# Sequence swaps in a minibinder against a DUF4142 domain-containing protein

The target was a DUF4142 domain-containing protein from Capnocytophaga, possibly a single domain of it. Both sequences are given below.

Target sequence: MKHIYFIILFLSFGALQAQSLEKLRTAYTTASDSKENAVAFVELMANAPTTDVVLSAYKGASKMILAKFGGNRIALLKEGKPLLENALKQQPQNAELHLIRLSVQEHLPKVVPYRNDITDDKDFILAHYAQQTRELQKYIAGFVKKSKVFNDGEKKKMGL

Starting design, a minibinder of 90 residues: SLRRIVAILQREARALKRRIEENPDLSIEELEELIERAEEIVDALFEIKKRHPDVSEELQVRMIAVVVIAFHVAEEAEERKEALEEEEAQ

A model of the two together, with the target as the first chain:
């Protein structure tokens, strides 16, 4: 029984690996737009292995985004937050992880006590944006252009 | 009023906290009830914030404090429930 569940999970991860990182990032950019998109993103990430640091962060983010739309909000936030925080502990210099946490914290209702890292994540992105690959820069720029935590001067520094 | 509603939710959250802290021998069913009640409190606060995004900073701070209590209750209840389920499996 346990071996069958591990085999099924492993095969499902293989299907996720067949998808490009571009498809994952595209899904994430709209995941918070509606309950339907949030549910679809949680389902996309359900079989993501927690041993891949970036996939683990997206899995955590998927749960916390879904909590915005109702149903077991405490449970979703409790499950999702450690996945994202542990990913940042493992790769504290990864700009994509800082972007993920900033986007989660910016969009959670302010009554949720998970907003203390917005300034740090913003400062990291501002300091390290120029060193990222062109593809990651375009992805980050898409979030920064829409963000209310980056002011006009900060967006200008990034060429936005 | 929104202030009165938040005060009621705060009183309820504090009552859940007292119940879990003062009763070390709660059953799995009782712990599940605490989790469900904590989730209902947070759902109500999310709904208030959704419908009234312009609540005063003072009221928002009170709402955050209630959310923190509800999170604590649910986390403690889930940990105890998992421990009881593990004991049963052994």

All structures and binding outcomes described here were computed with a prediction model; none was measured.

## 1. Glu39→Asn

The starting design served as the first working design. Its Glu39, on binder helix 2, packed against target Asn72, Arg73 and Ile74, and its side chain hydrogen-bonded to the backbone of Arg73, Ile74 and Ala75. The variant replaced it with Asn. Taken on its own, Glu39→Asn appeared to disfavor binding strongly in the prediction, so Glu39 was retained. Asn39 gained a hydrogen bond to the Asn72 side chain but lost its packing on Arg73 and its bond to the Ala75 backbone. The likely reason is that a shorter, uncharged side chain suits the surroundings of Arg73 less well.

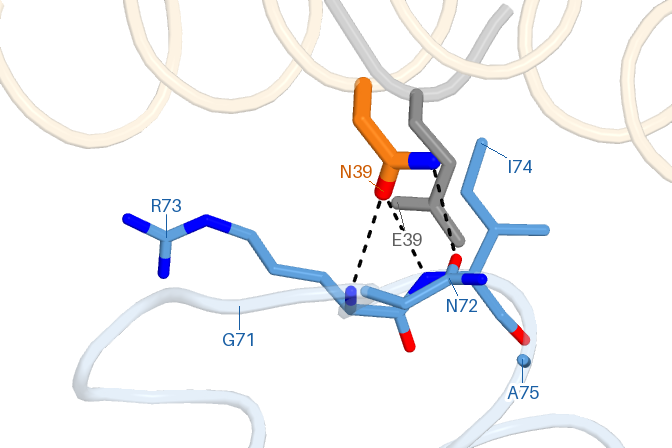
Close-up of Glu39→Asn with target residues Gly71, Asn72, Arg73, Ile74 and Ala75; the old side chain is gray, the new one orange and the target's residues blue. In every panel, a dashed line is a polar contact in that particular model; some don't hold up in repeat predictions, and the text doesn't count them.

## 2. Gln60→Phe

Binder Gln60, on helix 3, packed on target Lys110. This variant exchanged the polar side chain for a large aromatic one. Gln60→Phe on the target: probable impairment, and a large one by prediction. The working design stayed as it was. Phe60 was modelled against both Lys110 and Val111, so contact was not lost, and the contacts do not explain the size of the drop.

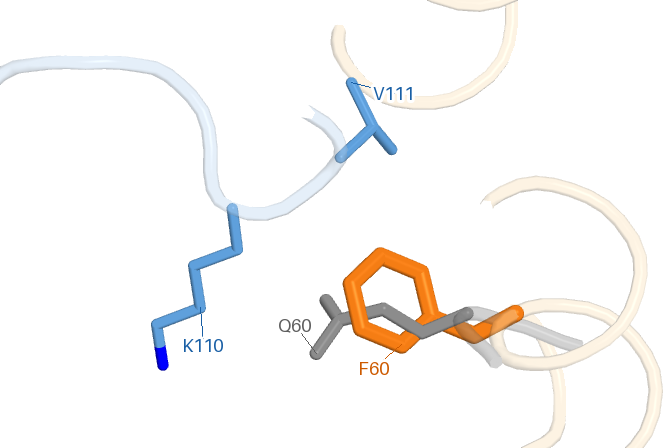
Close-up of Gln60→Phe with target residues Lys110 and Val111.

## 3. Met63→Leu

Met63, also on binder helix 3, packed on target Val111. The swap to Leu kept the position nonpolar. Our model estimated that Met63→Leu greatly diminished binding, and Met63 was kept. Leu63 still touched Val111, but binder Phe46 no longer did, and Gln60 exchanged its packing on Lys110 for a hydrogen bond to that residue's backbone. The altered shape of the side chain may have disturbed its neighbors, though these shifts hardly account for so large a loss.

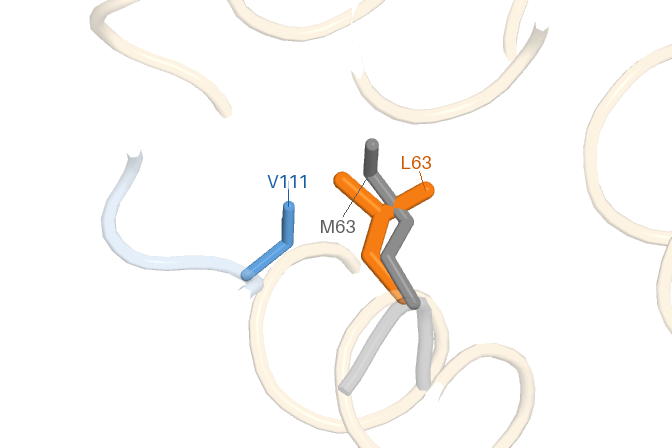
Close-up of Met63→Leu with target residue Val111.

## 4. Val42→Glu / Ile64→Lys / Phe71→Leu

Three nonpolar binder residues changed together. Val42, on helix 2, packed on target Arg73 and Ile74; on helix 3, Ile64 packed on Val111 and Phe71 on Ile74 and Leu77. Think of the triple swap as a predicted downgrade to binding, and a large one; none of it was carried forward. The model could not place the variant reliably, so there were no new contacts to read. Charged side chains in place of Val42 and Ile64 probably suited the nonpolar target surface poorly, but the three effects cannot be separated.

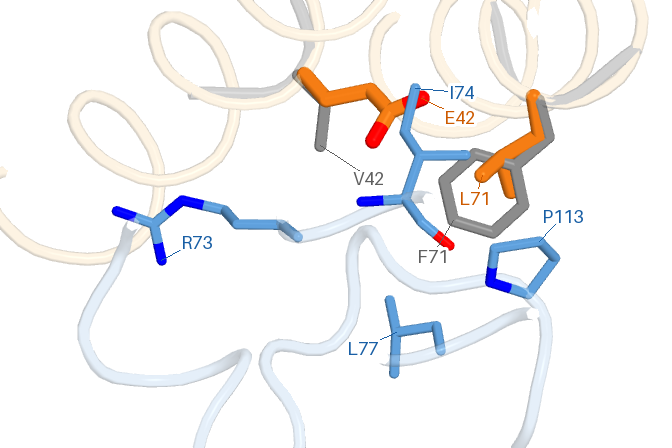
Close-up of Val42→Glu and Phe71→Leu, laid onto the earlier design's pose, with target residues Arg73, Ile74, Leu77 and Pro113.

## 5. Ala38→Ile / Gln60→Arg / Glu78→Lys

Binder Ala38, on helix 2, lay at the edge of contact with target Ile74. On helix 3, Gln60 packed on Lys110, and Glu78 came only marginally near Lys78. Taken on its own, this combination appeared to disfavor binding strongly in the prediction, and the working design was unchanged. No dependable placement emerged. Two new positive charges facing target lysines would be expected to repel them, although the larger Ile38 may also have contributed.

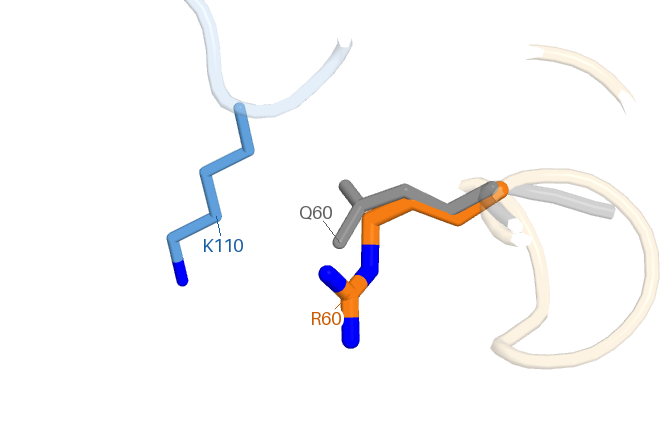
Close-up of Gln60→Arg, laid onto the earlier design's pose, with target residue Lys110.

## 6. Ala70→Phe

Ala70, on binder helix 3, made only slight contact with target Ile74. The swap put a bulky aromatic ring there. Ala70→Phe on the target: probable impairment, again predicted to be large, and Ala70 stayed. The variant had no trustworthy modelled position. The likeliest reason is size: a small residue close to the target leaves little room for Phe.

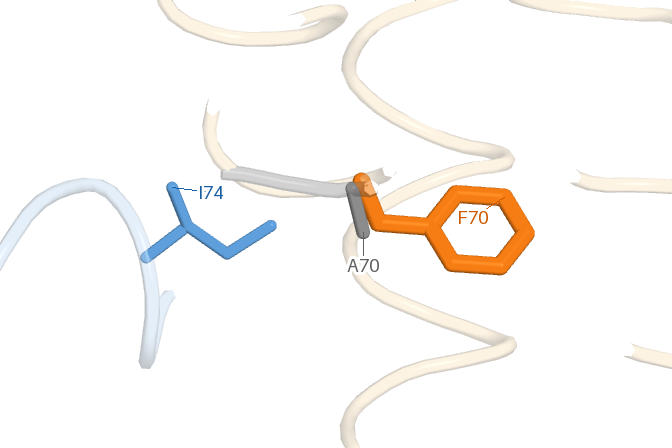
Close-up of Ala70→Phe with target residue Ile74.

## 7. Gln10→Arg / Glu12→Lys / Ile41→Val

Gln10 and Glu12, on binder helix 1, and Ile41, on helix 2, had no steady contact with the target. Our model estimated that the three swaps together did not change binding appreciably, and they were not carried forward. The new residues also lacked steady contacts, though binder Val67 no longer packed on target Val111. Distance from the target probably explains the small effect.

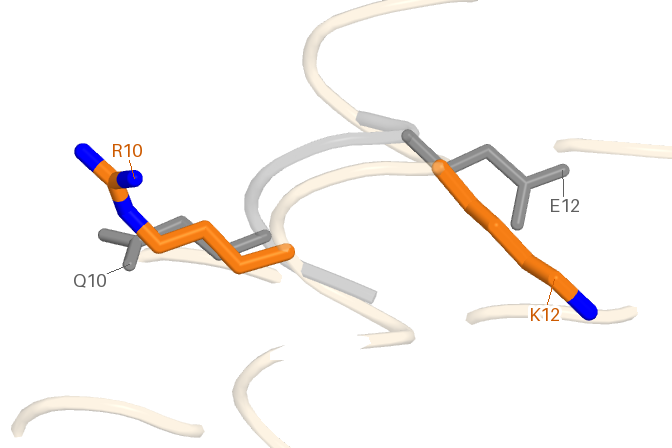
Close-up of Gln10→Arg and Glu12→Lys, with no target residue close enough to be drawn.

## 8. Glu39→Asn / Val61→Pro / Phe71→Tyr

This variant revisited Glu39, with its contacts to target Asn72, Arg73, Ile74 and Ala75, and Phe71, which packed on Ile74 and Leu77. It also changed Val61, a helix 3 residue without steady target contact. Think of the combination as a large predicted downgrade to binding; all three original residues were kept. The binder could not be positioned with confidence. Glu39→Asn had already been predicted to be harmful alone, and proline commonly disrupts helices, but the share of each swap remains unknown.

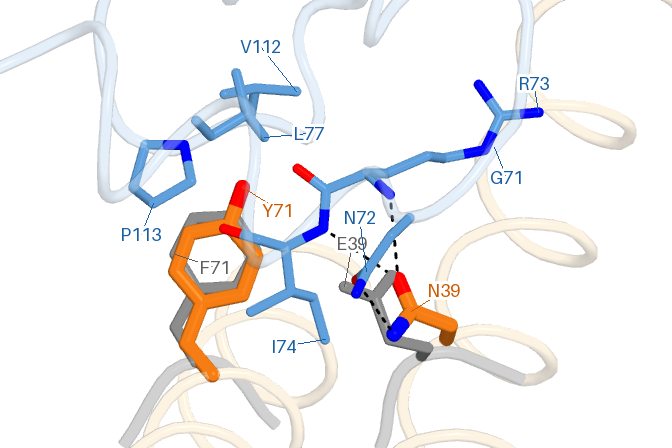
Close-up of Glu39→Asn and Phe71→Tyr with target residues Gly71, Asn72, Arg73, Ile74, Leu77, Val112 and Pro113.

## 9. Ile64→Ser / Ala70→Thr / Phe71→Trp

All three positions lie on binder helix 3. Ile64 packed on target Val111, Ala70 lay marginally close to Ile74, and Phe71 packed on Ile74 and Leu77. Taken on its own, the triple swap appeared to disfavor binding by a wide margin in the prediction, and it was set aside. Trp71 reached Arg73, Val112 and Pro113 as well as the old partners, yet Ser64 scarcely met Val111, and binder Met63 lost that residue altogether. Weaker nonpolar packing around Val111 is a plausible reason, without isolating any one swap.

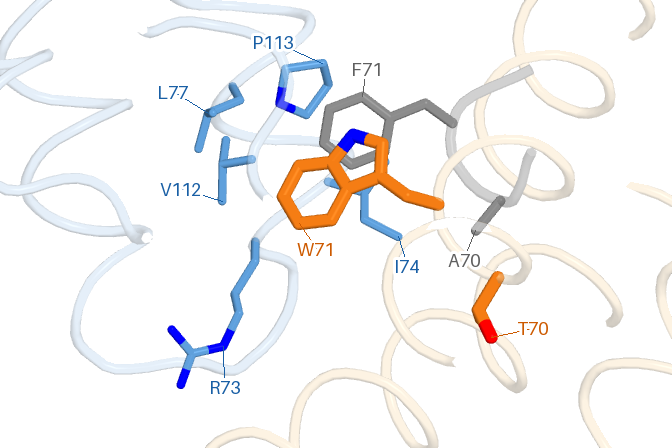
Close-up of Phe71→Trp and Ala70→Thr with target residues Arg73, Ile74, Leu77, Val112 and Pro113.

## 10. Phe71→Leu / Ala74→Asn / Glu78→Gln

Again on binder helix 3, Phe71 packed on target Ile74 and Leu77, Ala74 packed on Ile74, and Glu78 lay at the fringe of Lys78. The triple swap on the target: probable wash, by prediction. The working design did not change. Leu71 kept Ile74 and exchanged Leu77 for Pro113, while Asn74 still packed on Ile74. Retained nonpolar contact at position 71 may explain the tolerance, though opposing effects could also have cancelled.

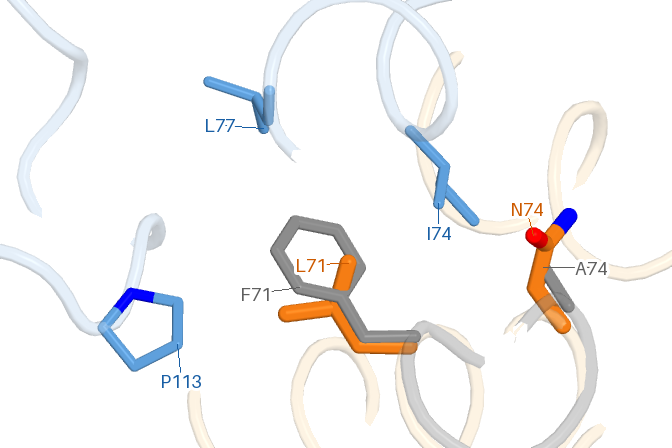
Close-up of Phe71→Leu and Ala74→Asn with target residues Ile74, Leu77 and Pro113.

## 11. Lys49→Glu

Lys49, on binder helix 2, packed on target Val111. The swap reversed its charge. Our model estimated that Lys49→Glu boosted binding, and the variant became the new working design. Glu49 packed on Pro109 and Lys110, and its side chain hydrogen-bonded to the backbone of Lys110 and Val111. A negative charge beside Lys110, where a positive one had been, is the likely reason.

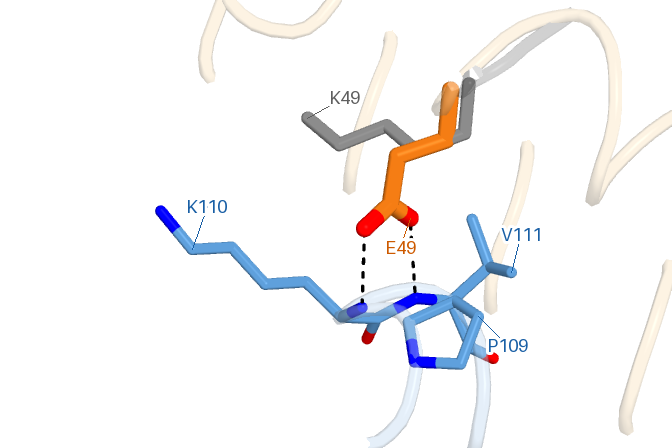
Close-up of Lys49→Glu with target residues Pro109, Lys110 and Val111.

## 12. Glu39→Asn

The first swap was repeated with Glu49 in place. Glu39 still packed on target Asn72, Arg73 and Ile74 and hydrogen-bonded to the backbone of Arg73, Ile74 and Ala75. Think of Glu39→Asn here as a predicted downgrade to binding, plain but less severe than in the starting design. Glu39 remained. Asn39 once more gained the Asn72 side chain and lost Arg73 packing and the Ala75 backbone bond, consistent with a preference for the longer, acidic residue.

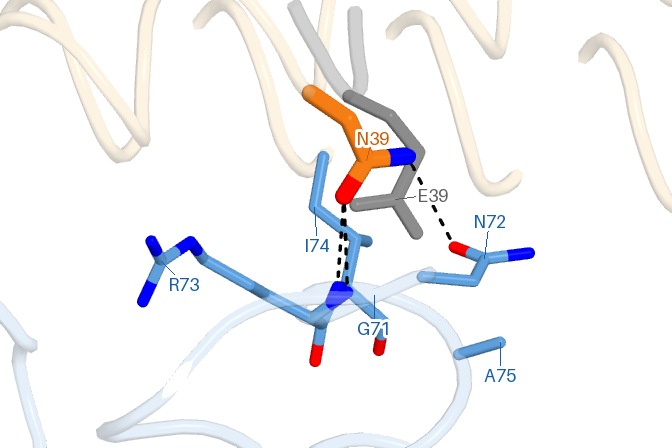
Close-up of Glu39→Asn with target residues Gly71, Asn72, Arg73, Ile74 and Ala75.

## 13. Glu47→Ile / Glu49→Tyr / Glu75→Lys

Three binder glutamates were replaced. On helix 2, Glu47 formed a salt bridge with target Arg73, and Glu49 held Pro109, Lys110 and the Lys110–Val111 backbone; on helix 3, Glu75 packed on Lys78. Taken on its own, the triple swap appeared to disfavor binding in the prediction, and the glutamates were kept. Ile47 had no steady contact, Tyr49 packed on Pro109, Lys110 and Val111 without the backbone bonds, and Lys75 made only slight contact with Lys78. Loss of negative charge near a basic surface is the probable common cause, with no swap isolated.

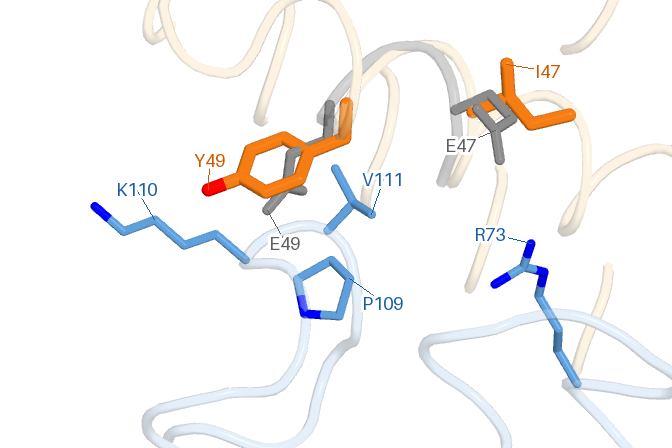
Close-up of Glu49→Tyr and Glu47→Ile with target residues Arg73, Pro109, Lys110 and Val111.

## 14. Val42→Trp / Asp43→Phe / Phe71→Trp

On binder helix 2, Val42 packed on target Arg73 and Ile74, and Asp43 formed a salt bridge with Arg73. Phe71, on helix 3, now packed on Ile74, Leu77 and Pro113. The triple swap on the target: probable impairment, predicted to be large, so the working design stood. No reliable arrangement was obtained. Added bulk and the loss of Asp43's charge are both plausible causes, and they cannot be told apart.

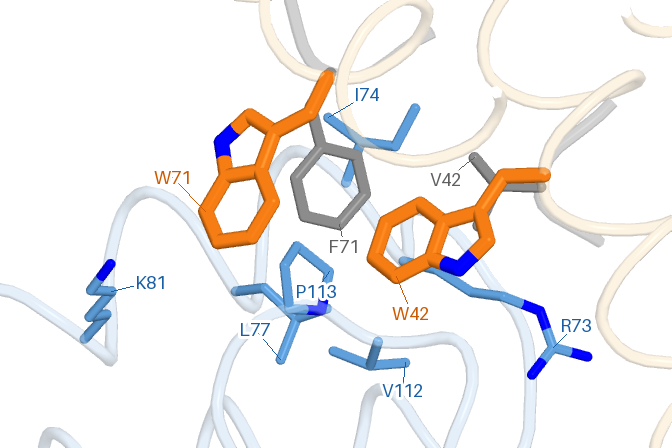
Close-up of Val42→Trp and Phe71→Trp with target residues Arg73, Ile74, Leu77, Lys81, Val112 and Pro113.

## 15. Phe46→Arg

Phe46, on binder helix 2, packed on target Arg73, Pro109, Val111 and Val112. Arg replaced the aromatic ring with a positive charge. Our model estimated that Phe46→Arg greatly diminished binding, and Phe46 was retained. The prediction gave no dependable contacts for Arg46. Charge among nonpolar residues, and close to Arg73, is the likely problem.

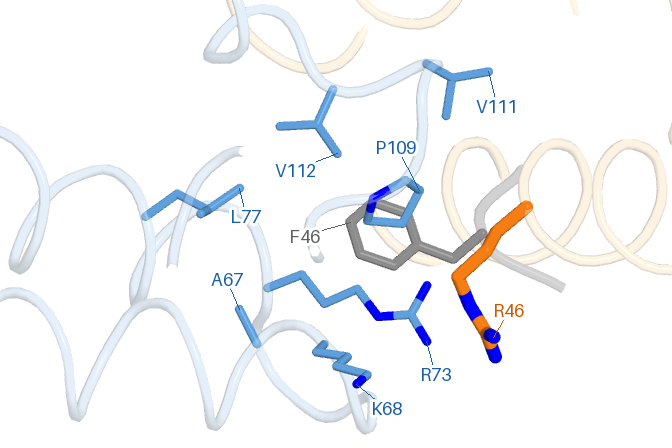
Close-up of Phe46→Arg with target residues Ala67, Lys68, Arg73, Leu77, Pro109, Val111 and Val112.

## 16. Gln10→Arg

Gln10, on binder helix 1, had no steady target contact, and this variant tested its swap to Arg alone. Think of Gln10→Arg as a neutral edit for binding, by prediction; it was not carried forward. Arg10 also stayed clear of the target. Binder Glu75 lost its packing on Lys78, with no appreciable predicted cost.

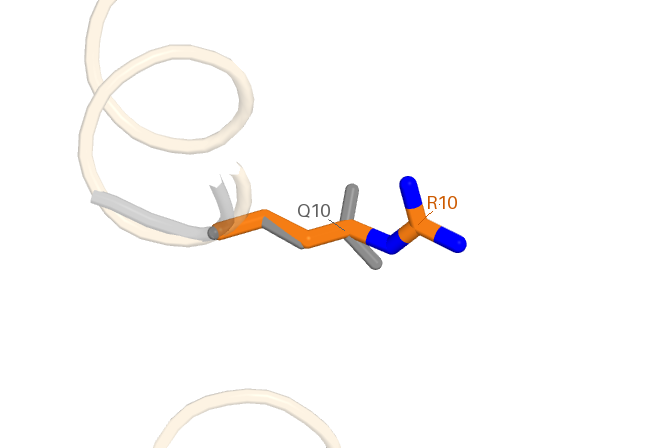
Close-up of Gln10→Arg, with no target residue close enough to be drawn.

## 17. Glu75→Val

Glu75, on binder helix 3, packed on target Lys78. The swap removed its charge. Taken on its own, Glu75→Val appeared to be binding-neutral in the prediction, and the working design kept Glu75. Val75 still packed on Lys78, which may be why the lost charge cost little.

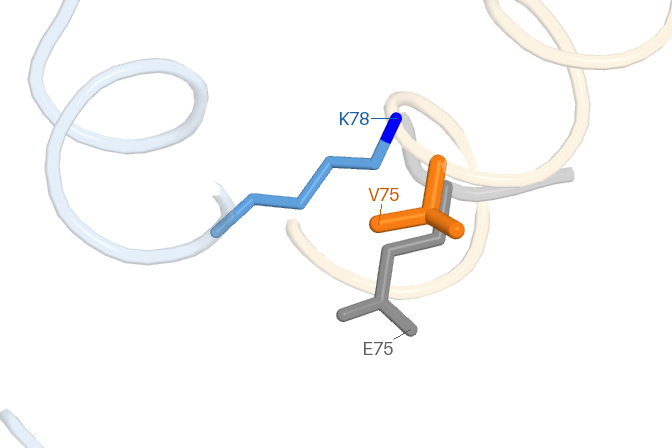
Close-up of Glu75→Val with target residue Lys78.

## 18. Val67→Phe / Glu75→Val / Ala89→Gly

On binder helix 3, Val67 packed on target Val111 and Glu75 on Lys78, while Ala89 had no steady target contact. The triple swap on the target: probable improvement, by prediction, and all three swaps were adopted. Phe67 spread over Leu77, Val111, Val112 and Pro113; Val75 kept Lys78, and Gly89 remained without steady contact. The larger nonpolar surface of Phe67 is the likely source, since Glu75→Val alone had been neutral, but Val67→Phe and Ala89→Gly were never tested separately.

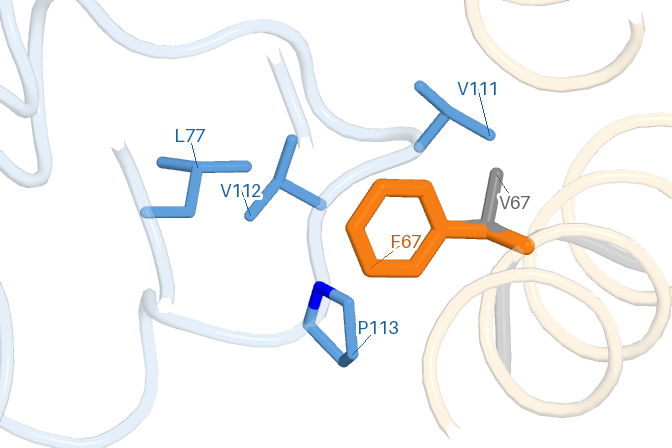
Close-up of Val67→Phe with target residues Leu77, Val111, Val112 and Pro113.

## Final design

This last variant was the best overall, predicted to bind far better than the starting design. It carried Lys49→Glu, Val67→Phe, Glu75→Val and Ala89→Gly.

Final design: SLRRIVAILQREARALKRRIEENPDLSIEELEELIERAEEIVDALFEIEKRHPDVSEELQVRMIAVFVIAFHVAVEAEERKEALEEEEGQ

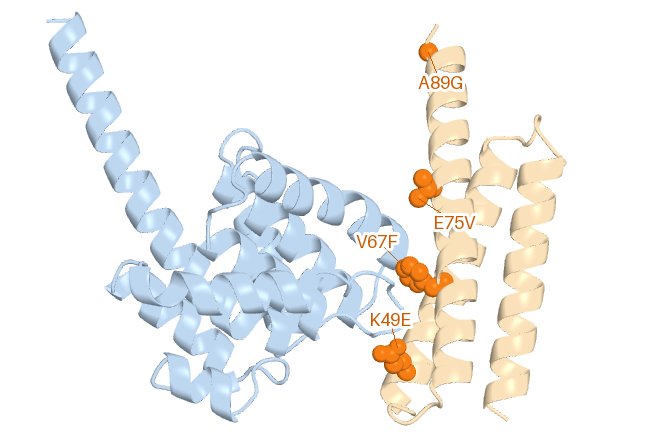
The whole final complex, with the target in pale blue, the binder in pale orange and the side chains that differ from the start as orange spheres.

## What this target wants from a binder

The predictions favored acidic side chains on binder helix 2 facing the target's basic and exposed-backbone positions. Glu39 was the better choice over Asn in both working designs, and Glu49 beside Lys110 improved on Lys. Asp43 and Glu47 paired with Arg73, but were replaced only in combinations, so their individual value is less certain.

The second requirement was a nonpolar core against Val111, Val112, Pro113, Ile74 and Leu77. Phe46 did not tolerate Arg, and Met63 was favored even over Leu. Phe67 probably strengthened this core. Val42 and Ile64 fit the same pattern, though only grouped swaps tested them. Position 71 appeared to accept Leu in one combination; its Tyr and Trp variants all came within losing groups, so neither residue can be judged alone.

The predictions advised against Phe at positions 60 and 70, and gave reason for caution about added positive charge near Lys78, Lys110 and Arg73. Position 75 accepted Glu or Val, while Gln10, away from the interface, offered little to gain from Arg.